# Minibinder design against riboflavin kinase from Candidatus Magasanikbacteria

Target sequence: MLGGKIIRGDGIGRTLGFPTANIDISPDKVHFDAGVYAARATLFGNVYKAALVIMKQPLKVEAHLLDYSGDDIYGQEIHFEPVQRVSTLERYDTMEELKRKIEKDILLVRVVFKDHIENADRDDHPM

Starting binder: FSSYLGNSAKFLRNQFESYRKDGDENKRKALLEFLEKQLPISKEEGASEDFIKLIEEIIKELQ

Predicted complex (target, then binder):
Amino acid sequence: MLGGKIIRGDGIGRTLGFPTANIDISPDKVHFDAGVYAARATLFGNVYKAALVIMKQPLKVEAHLLDYSGDDIYGQEIHFEPVQRVSTLERYDTMEELKRKIEKDILLVRVVFKDHIENADRDDHPM
Amino acid sequence: FSSYLGNSAKFLRNQFESYRKDGDENKRKALLEFLEKQLPISKEEGASEDFIKLIEEIIKELQ
């Protein structure tokens, strides 16, 4: 589990169609490898599905909350439980490459939560 | 999602330099379109003064 206060960023995700929360957290509190994770986020006592992005050196922790449409969240405390790493960070030569990668990663996150819900229904069929 | 880029300012400078090397009009149009959308969002989000100034300077050079 990791978390911290939501702080402002440069807005690139929002421009690309994916608003993000930037998380103020000390490097010594981040015990996950760099990458893109499907995660459960707790904000205002509610749980949201999230794409959680961890970059190291320098440390950056960002999240896009799936299906969140609430009010301004800056300054609020948010916590994440990473479920599965779905992707790695790469180098991007163009804005189009960046956008496609983000879109792919968001889809991968949605697949994790769709599979999690289906598994919770206790399918009796093998495999 | 500036964590995907590592350094957003460096990424934007590299996009501009890529256009300057070959004069590719498609690169110019794409970068200008993105930055015109990005500029008001960066201001609203409270991005650093240096980042906003960089965007403004690149837009001026692309017009």

All structures and changes in binding described here were computed, not measured.

## Step 1: E44→D

With E44→D applied, predicted binding to the target was maintained. Both acids formed a salt bridge with target R14 from the binder's second helix, so the shorter side chain apparently still reached far enough. The starting design remained the parent.

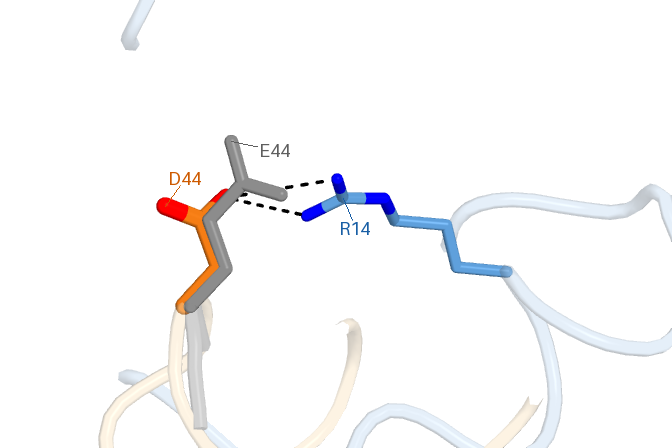
E44→D beside target R14, with the old side chain gray, the new one orange and target residues blue. These views use one predicted model apiece and draw its polar contacts as dashes; only those that persist from model to model count as bonds in the text.

## Step 2: F1→T/S3→A

The modelled grip of the F1→T/S3→A variant tightened. In the binder's N-terminal loop, F1 had lain against target F18, T20, V53, H64 and I102, whereas the smaller threonine met G13 and I102. Alanine at position 3 lost serine's side-chain hydrogen bond to target E62, kept the backbone one and added contact with V53. Smaller residues may have let the loop settle better, though neither change was tested alone. This variant became the parent.

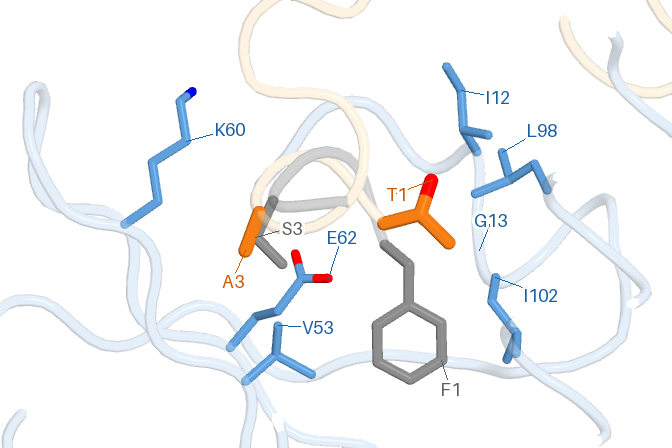
F1→T/S3→A among target G13, V53, K60, E62 and I102.

## Step 3: K37→R

With K37→R, the binder was predicted to rank alongside the parent. Lysine in the second helix rested against target T15. Arginine did too, and added a hydrogen bond to the T15 backbone without evident benefit. K37 stayed.

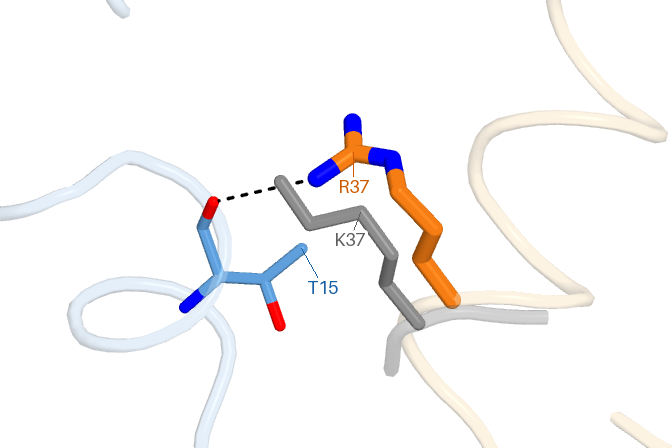
K37→R next to target T15.

## Step 4: Q38→L

Q38→L was tried, and binding rose, per the model. Glutamine in the second helix had hydrogen-bonded to target T15 and the backbone of D10 and G11. Leucine gave up those bonds and nestled against target G11, I12 and T15. A polar group must shed water to enter an interface, so a nonpolar fit beside target I12 was plausibly the better bargain. L38 was carried forward.

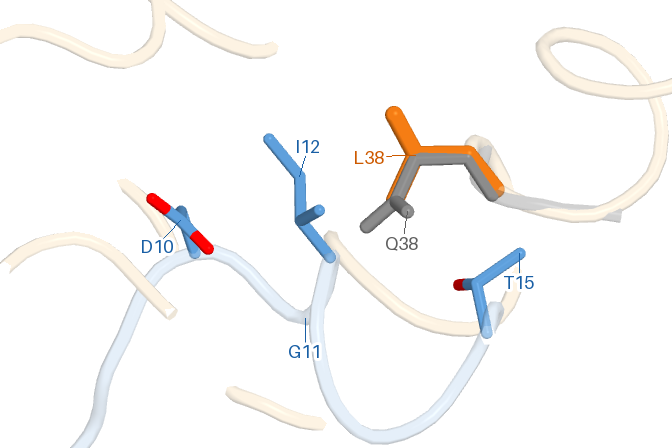
Q38→L with target D10, G11, I12 and T15.

## Step 5: E45→T/F51→K

Introducing E45→T/F51→K gave a decline in predicted binding. Threonine traded E45's salt bridge with target R14 and hydrogen bond to Y74 for a bond to the G9 backbone. In the third helix, lysine paired with target D10 but lost F51's contact with target I12. Either loss could have outweighed the new polar contacts, and the parent was kept.

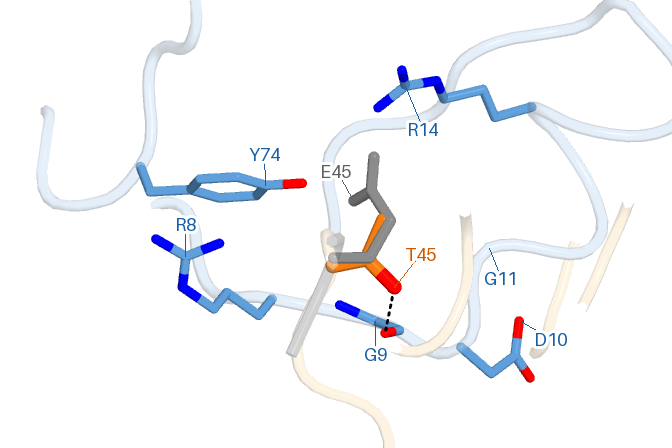
E45→T near target G9, R14 and Y74.

## Step 6: F34→L

After F34→L, the complex was expected to form less readily. The ring on the second helix had spanned target T15, L16 and M95, while leucine reached only M95. This largely nonpolar patch seemed to need a broader side chain, so the change was dropped.

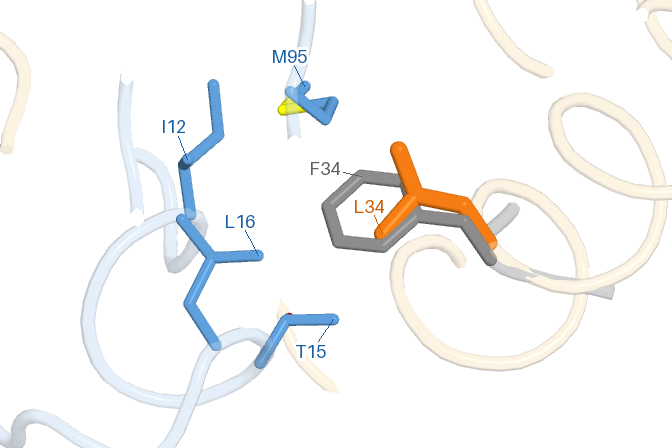
F34→L facing target T15, L16 and M95.

## Step 7: E44→A

With E44→A applied, modelled binding was unchanged. Alanine lost the salt bridge with target R14, and its backbone hydrogen-bonded to target R8. The bridge was apparently dispensable, perhaps because binder E45 also paired with R14. The parent kept E44.

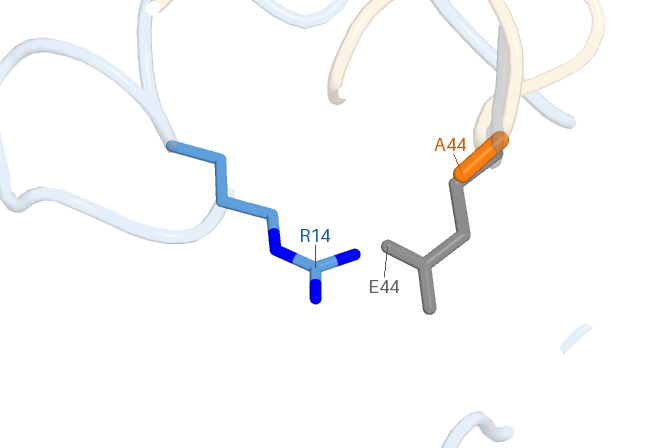
E44→A beside target R14.

## Step 8: A3→I/F34→L

The predicted grip of the A3→I/F34→L variant loosened sharply. L34 again reached only target M95. Isoleucine extended position 3's contacts to target M55 and V61 but lost the backbone hydrogen bond to E62. Since the drop exceeded that of F34→L alone, the branched side chain probably added a cost by shifting the loop against the target's strands. Neither change was kept.

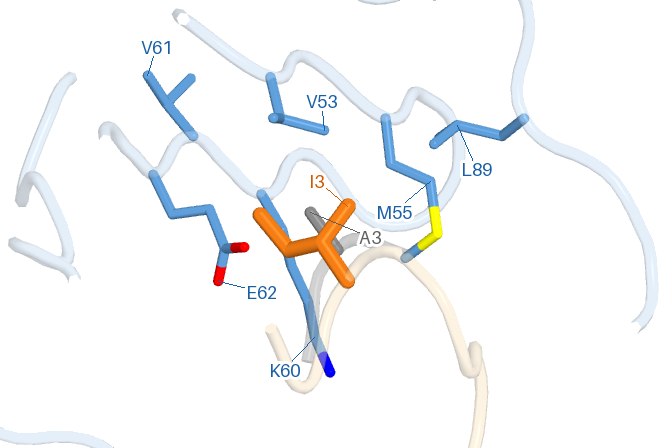
A3→I with target V53, M55, K60, V61 and E62.

## Step 9: L12→I/F34→Y

With L12→I/F34→Y, the binder ranked above the parent in predicted binding. In the first helix, leucine had only grazed target M95, and isoleucine sat against it. Tyrosine kept the ring's contacts with target L16 and M95, lost T15 and hydrogen-bonded to E96, while binder F11 gained contact with target L98. Closer packing and the new bond could both have helped. This became the parent.

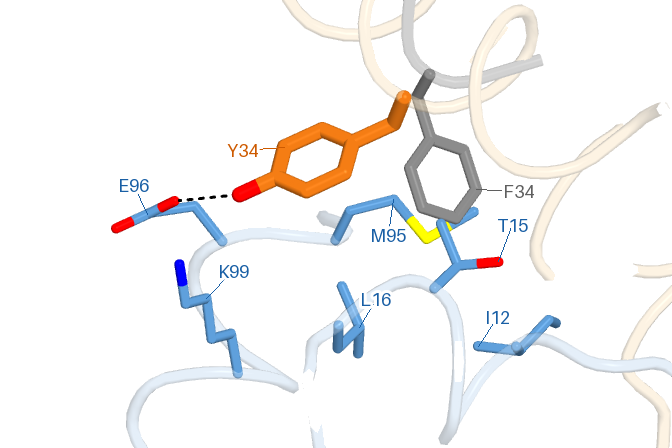
F34→Y among target T15, L16, M95 and E96.

## Step 10: S8→D

S8→D was tried, and computed binding dropped. Serine in the first helix had hydrogen-bonded to target D10. Aspartate lost that bond and put a negative charge next to another, making repulsion the likely cause. S8 was retained.

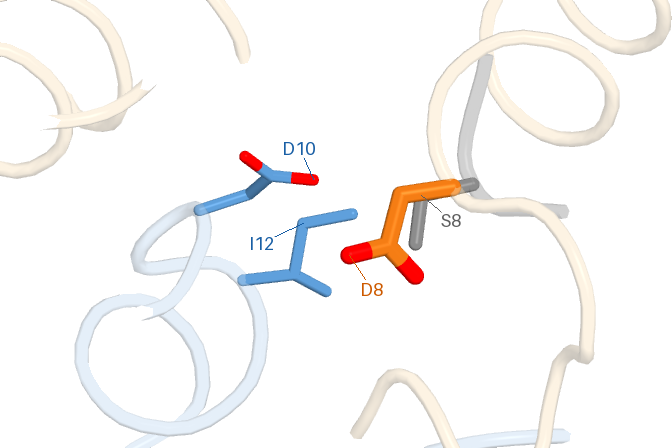
S8→D near target D10 and I12.

## Step 11: A3→F/I12→T

Introducing A3→F/I12→T brought a steep decline in predicted binding. Phenylalanine kept the backbone bond to target E62 but left K60 and reached T20, A63, H64 and I102. Threonine at binder position 12 lost target M95 and made no lasting contact, and binder Y34 lost its bond to E96. The ring may have displaced the binder, or the smaller, polar threonine may have weakened the packing at M95. The parent stood.

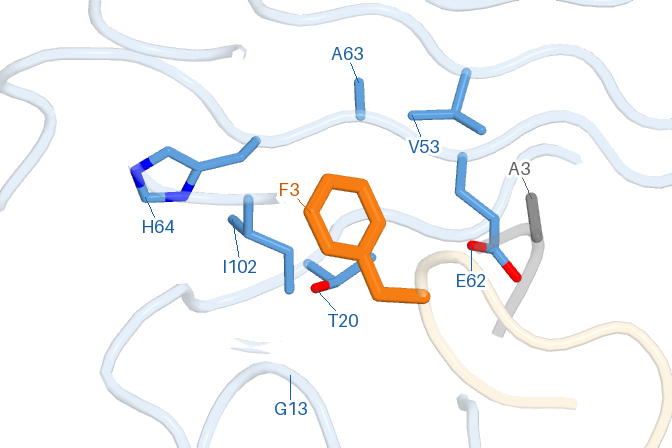
A3→F with target T20, V53, E62, H64 and I102, the old binder overlaid on the new pose.

## Step 12: F11→Y/L38→H

After F11→Y/L38→H, the complex was predicted to form far less readily. In the first helix, tyrosine hydrogen-bonded to the backbone of target Y92 and T94 but lost F11's contact with L98. Histidine kept L38's neighbours and bonded to target T15 and the D10 backbone, much as glutamine had. Both changes put polar groups where nonpolar ones had fitted, which probably cost more than the bonds returned. Both were discarded.

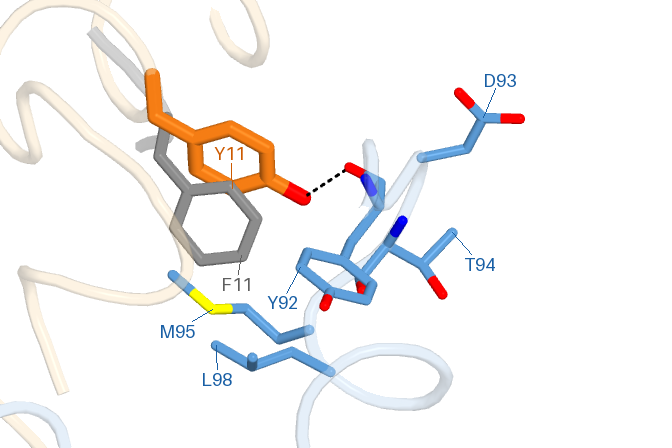
F11→Y against target Y92, T94, M95 and L98.

## Step 13: S2→L/L5→P

With S2→L/L5→P applied, modelled binding was greatly reduced. Leucine lost S2's hydrogen bond to target E62 and only brushed E90, R91 and Y92. Proline kept L5's contact with target L98 but not with target I12. Binder A3 also lost V53, K60 and its backbone bond to E62, suggesting that the loop had pulled away from the strands, possibly because proline restricts the backbone. The parent was unchanged.

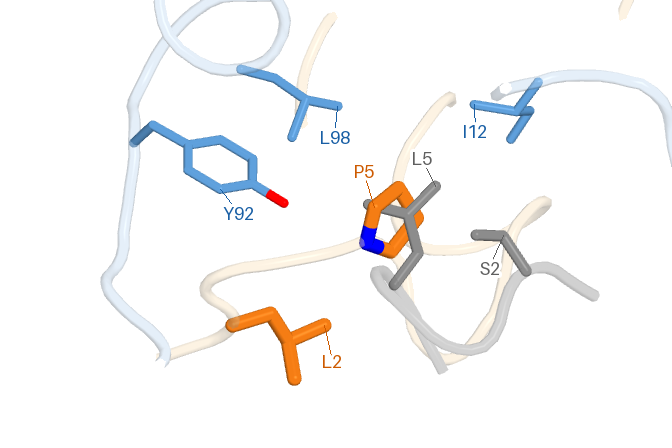
S2→L/L5→P near target I12, Y92 and L98, the old binder overlaid on the new pose.

## Step 14: F11→L

The computed grip of the F11→L variant loosened. Leucine kept target T94 and M95 and picked up D93, but lost the ring's contacts with Y92 and L98. Binder I12 also came off M95. Nonpolar character alone seemed insufficient here without the ring's reach, and F11 stayed.

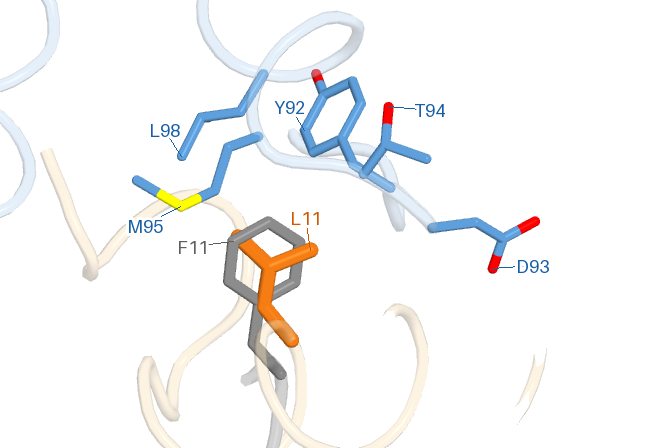
F11→L with target Y92, D93, T94, M95 and L98.

## Step 15: F11→M/E45→F

With F11→M/E45→F, the binder was predicted to rank far below the parent. The changes removed the ring that met target Y92, T94, M95 and L98 and the acid that held R14 and Y74. The variant could not be placed reliably on the target, so there were no new contacts to explain the result. It was set aside.

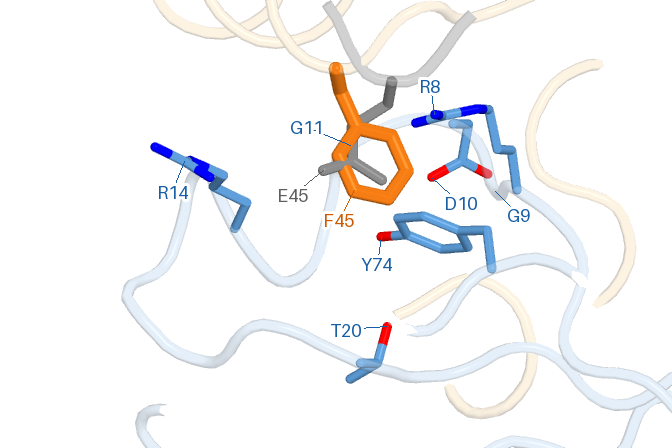
E45→F with target R14, Y74 and neighbouring residues.

## Step 16: L38→I/E45→D

L38→I/E45→D was tried, and binding fell steeply, per the model. Isoleucine kept target I12 and T15 but swapped G11 for M95. Aspartate kept the salt bridge with target R14 and gained contacts with R8 and G11, but lost the hydrogen bond to Y74. Shape and length seemed to matter even with the chemistry conserved, though the cost could not be assigned to either change. Neither was kept.

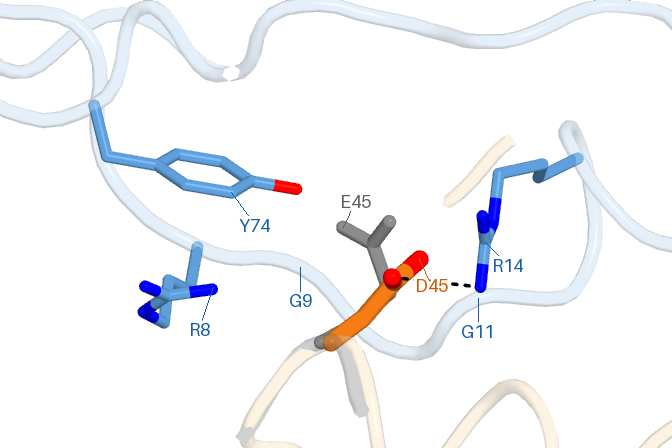
E45→D among target R8, G11, R14 and Y74.

## Step 17: T1→V/E44→M

Introducing T1→V/E44→M produced a large decline in predicted binding. In this parent, T1 hydrogen-bonded to target K60. Valine instead lay against target I12, G13 and L98, with backbone bonds to T20 and E62. Methionine touched target R14 without a salt bridge. Since alanine had been tolerated at position 44, the repositioned N-terminus was the likelier cause, although methionine's bulk could not be excluded. The parent was retained.

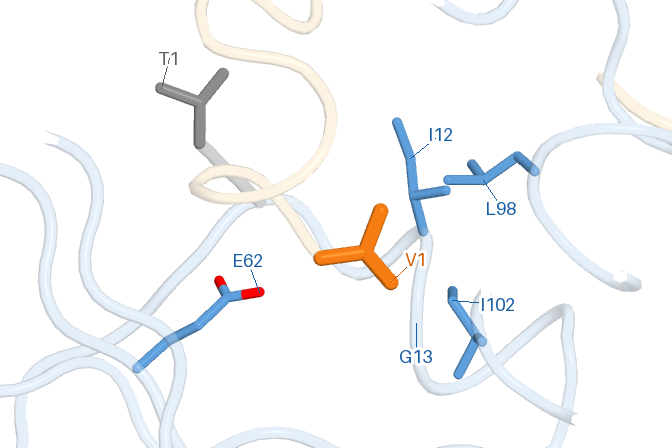
T1→V with target I12, G13, E62 and L98, the old binder overlaid on the new pose.

## Step 18: Y34→F

After Y34→F, the complex was expected to form less readily. Phenylalanine kept target L16 and M95 and regained T15, but could not bond to E96. Binder F11 also lost target L98, and binder I12 lost M95. This reversal isolated the tyrosine hydroxyl as useful, perhaps because its bond steadied the neighbouring packing. Y34 stayed.

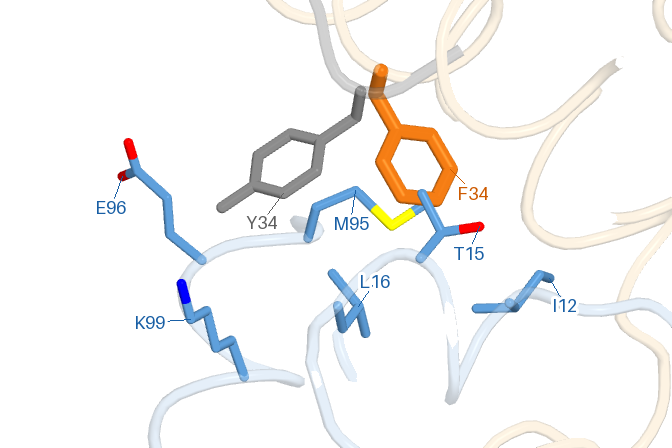
Y34→F facing target T15, L16, M95 and E96.

## Final design

The best design came from step 9 and carried F1→T/S3→A/L12→I/F34→Y/Q38→L. It was predicted to bind far better than the starting binder, and its interface was modelled with confidence.

Final binder: TSAYLGNSAKFIRNQFESYRKDGDENKRKALLEYLEKLLPISKEEGASEDFIKLIEEIIKELQ

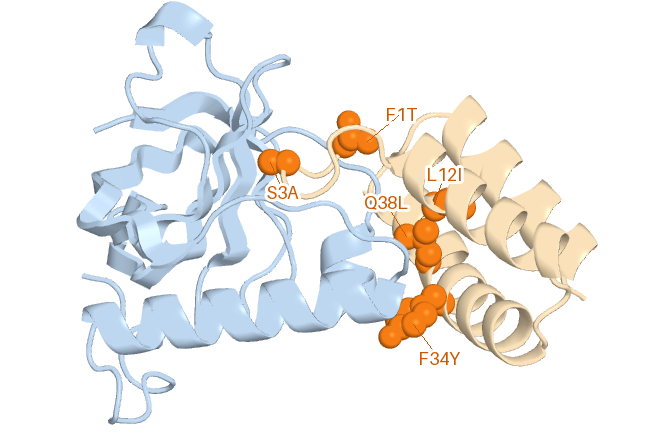
The final complex, with the target pale blue, the binder pale orange and the side chains that differ from the start as orange spheres.

## What the target wants from a binder

The predictions favored aromatic rings around target M95: phenylalanine at binder position 11, reaching Y92 and L98, and tyrosine at 34, covering L16 and bonding to E96. Leucine fell short at both. Binder I12 also met M95, though its own benefit was never isolated.

Along the target's stretch from D10 to T15, they favored leucine over glutamine at binder position 38 and a neutral hydrogen-bond donor, serine, at 8. Glutamate at binder 45 linked target R14 and Y74, and binder F51 covered target D10 and I12. Every variant replacing either fared worse, but always with a second change present. Binder position 44 tolerated aspartate or alanine, and 37 tolerated arginine.

In the N-terminal loop, the favored arrangement was small residues, T1, S2 and A3, held against target K60 and E62, followed by L5 against target I12 and L98. Binder Y4 lay among target V36, V53, L89, Y92, L98 and I102 and bonded to D105. It looked like an anchor but was never varied.

The predictions argued against an acid at binder position 8 and against giving up the rings at 11 and 34. Less certainly, because the changes came in pairs, they disfavored bulk at 2 or 3, valine at 1, proline at 5, polar groups at 11 or 12, and histidine or isoleucine at 38. Extra hydrogen bonds were no dependable gain, and the most clearly useful addition, at Y34, left the ring's nonpolar packing largely in place.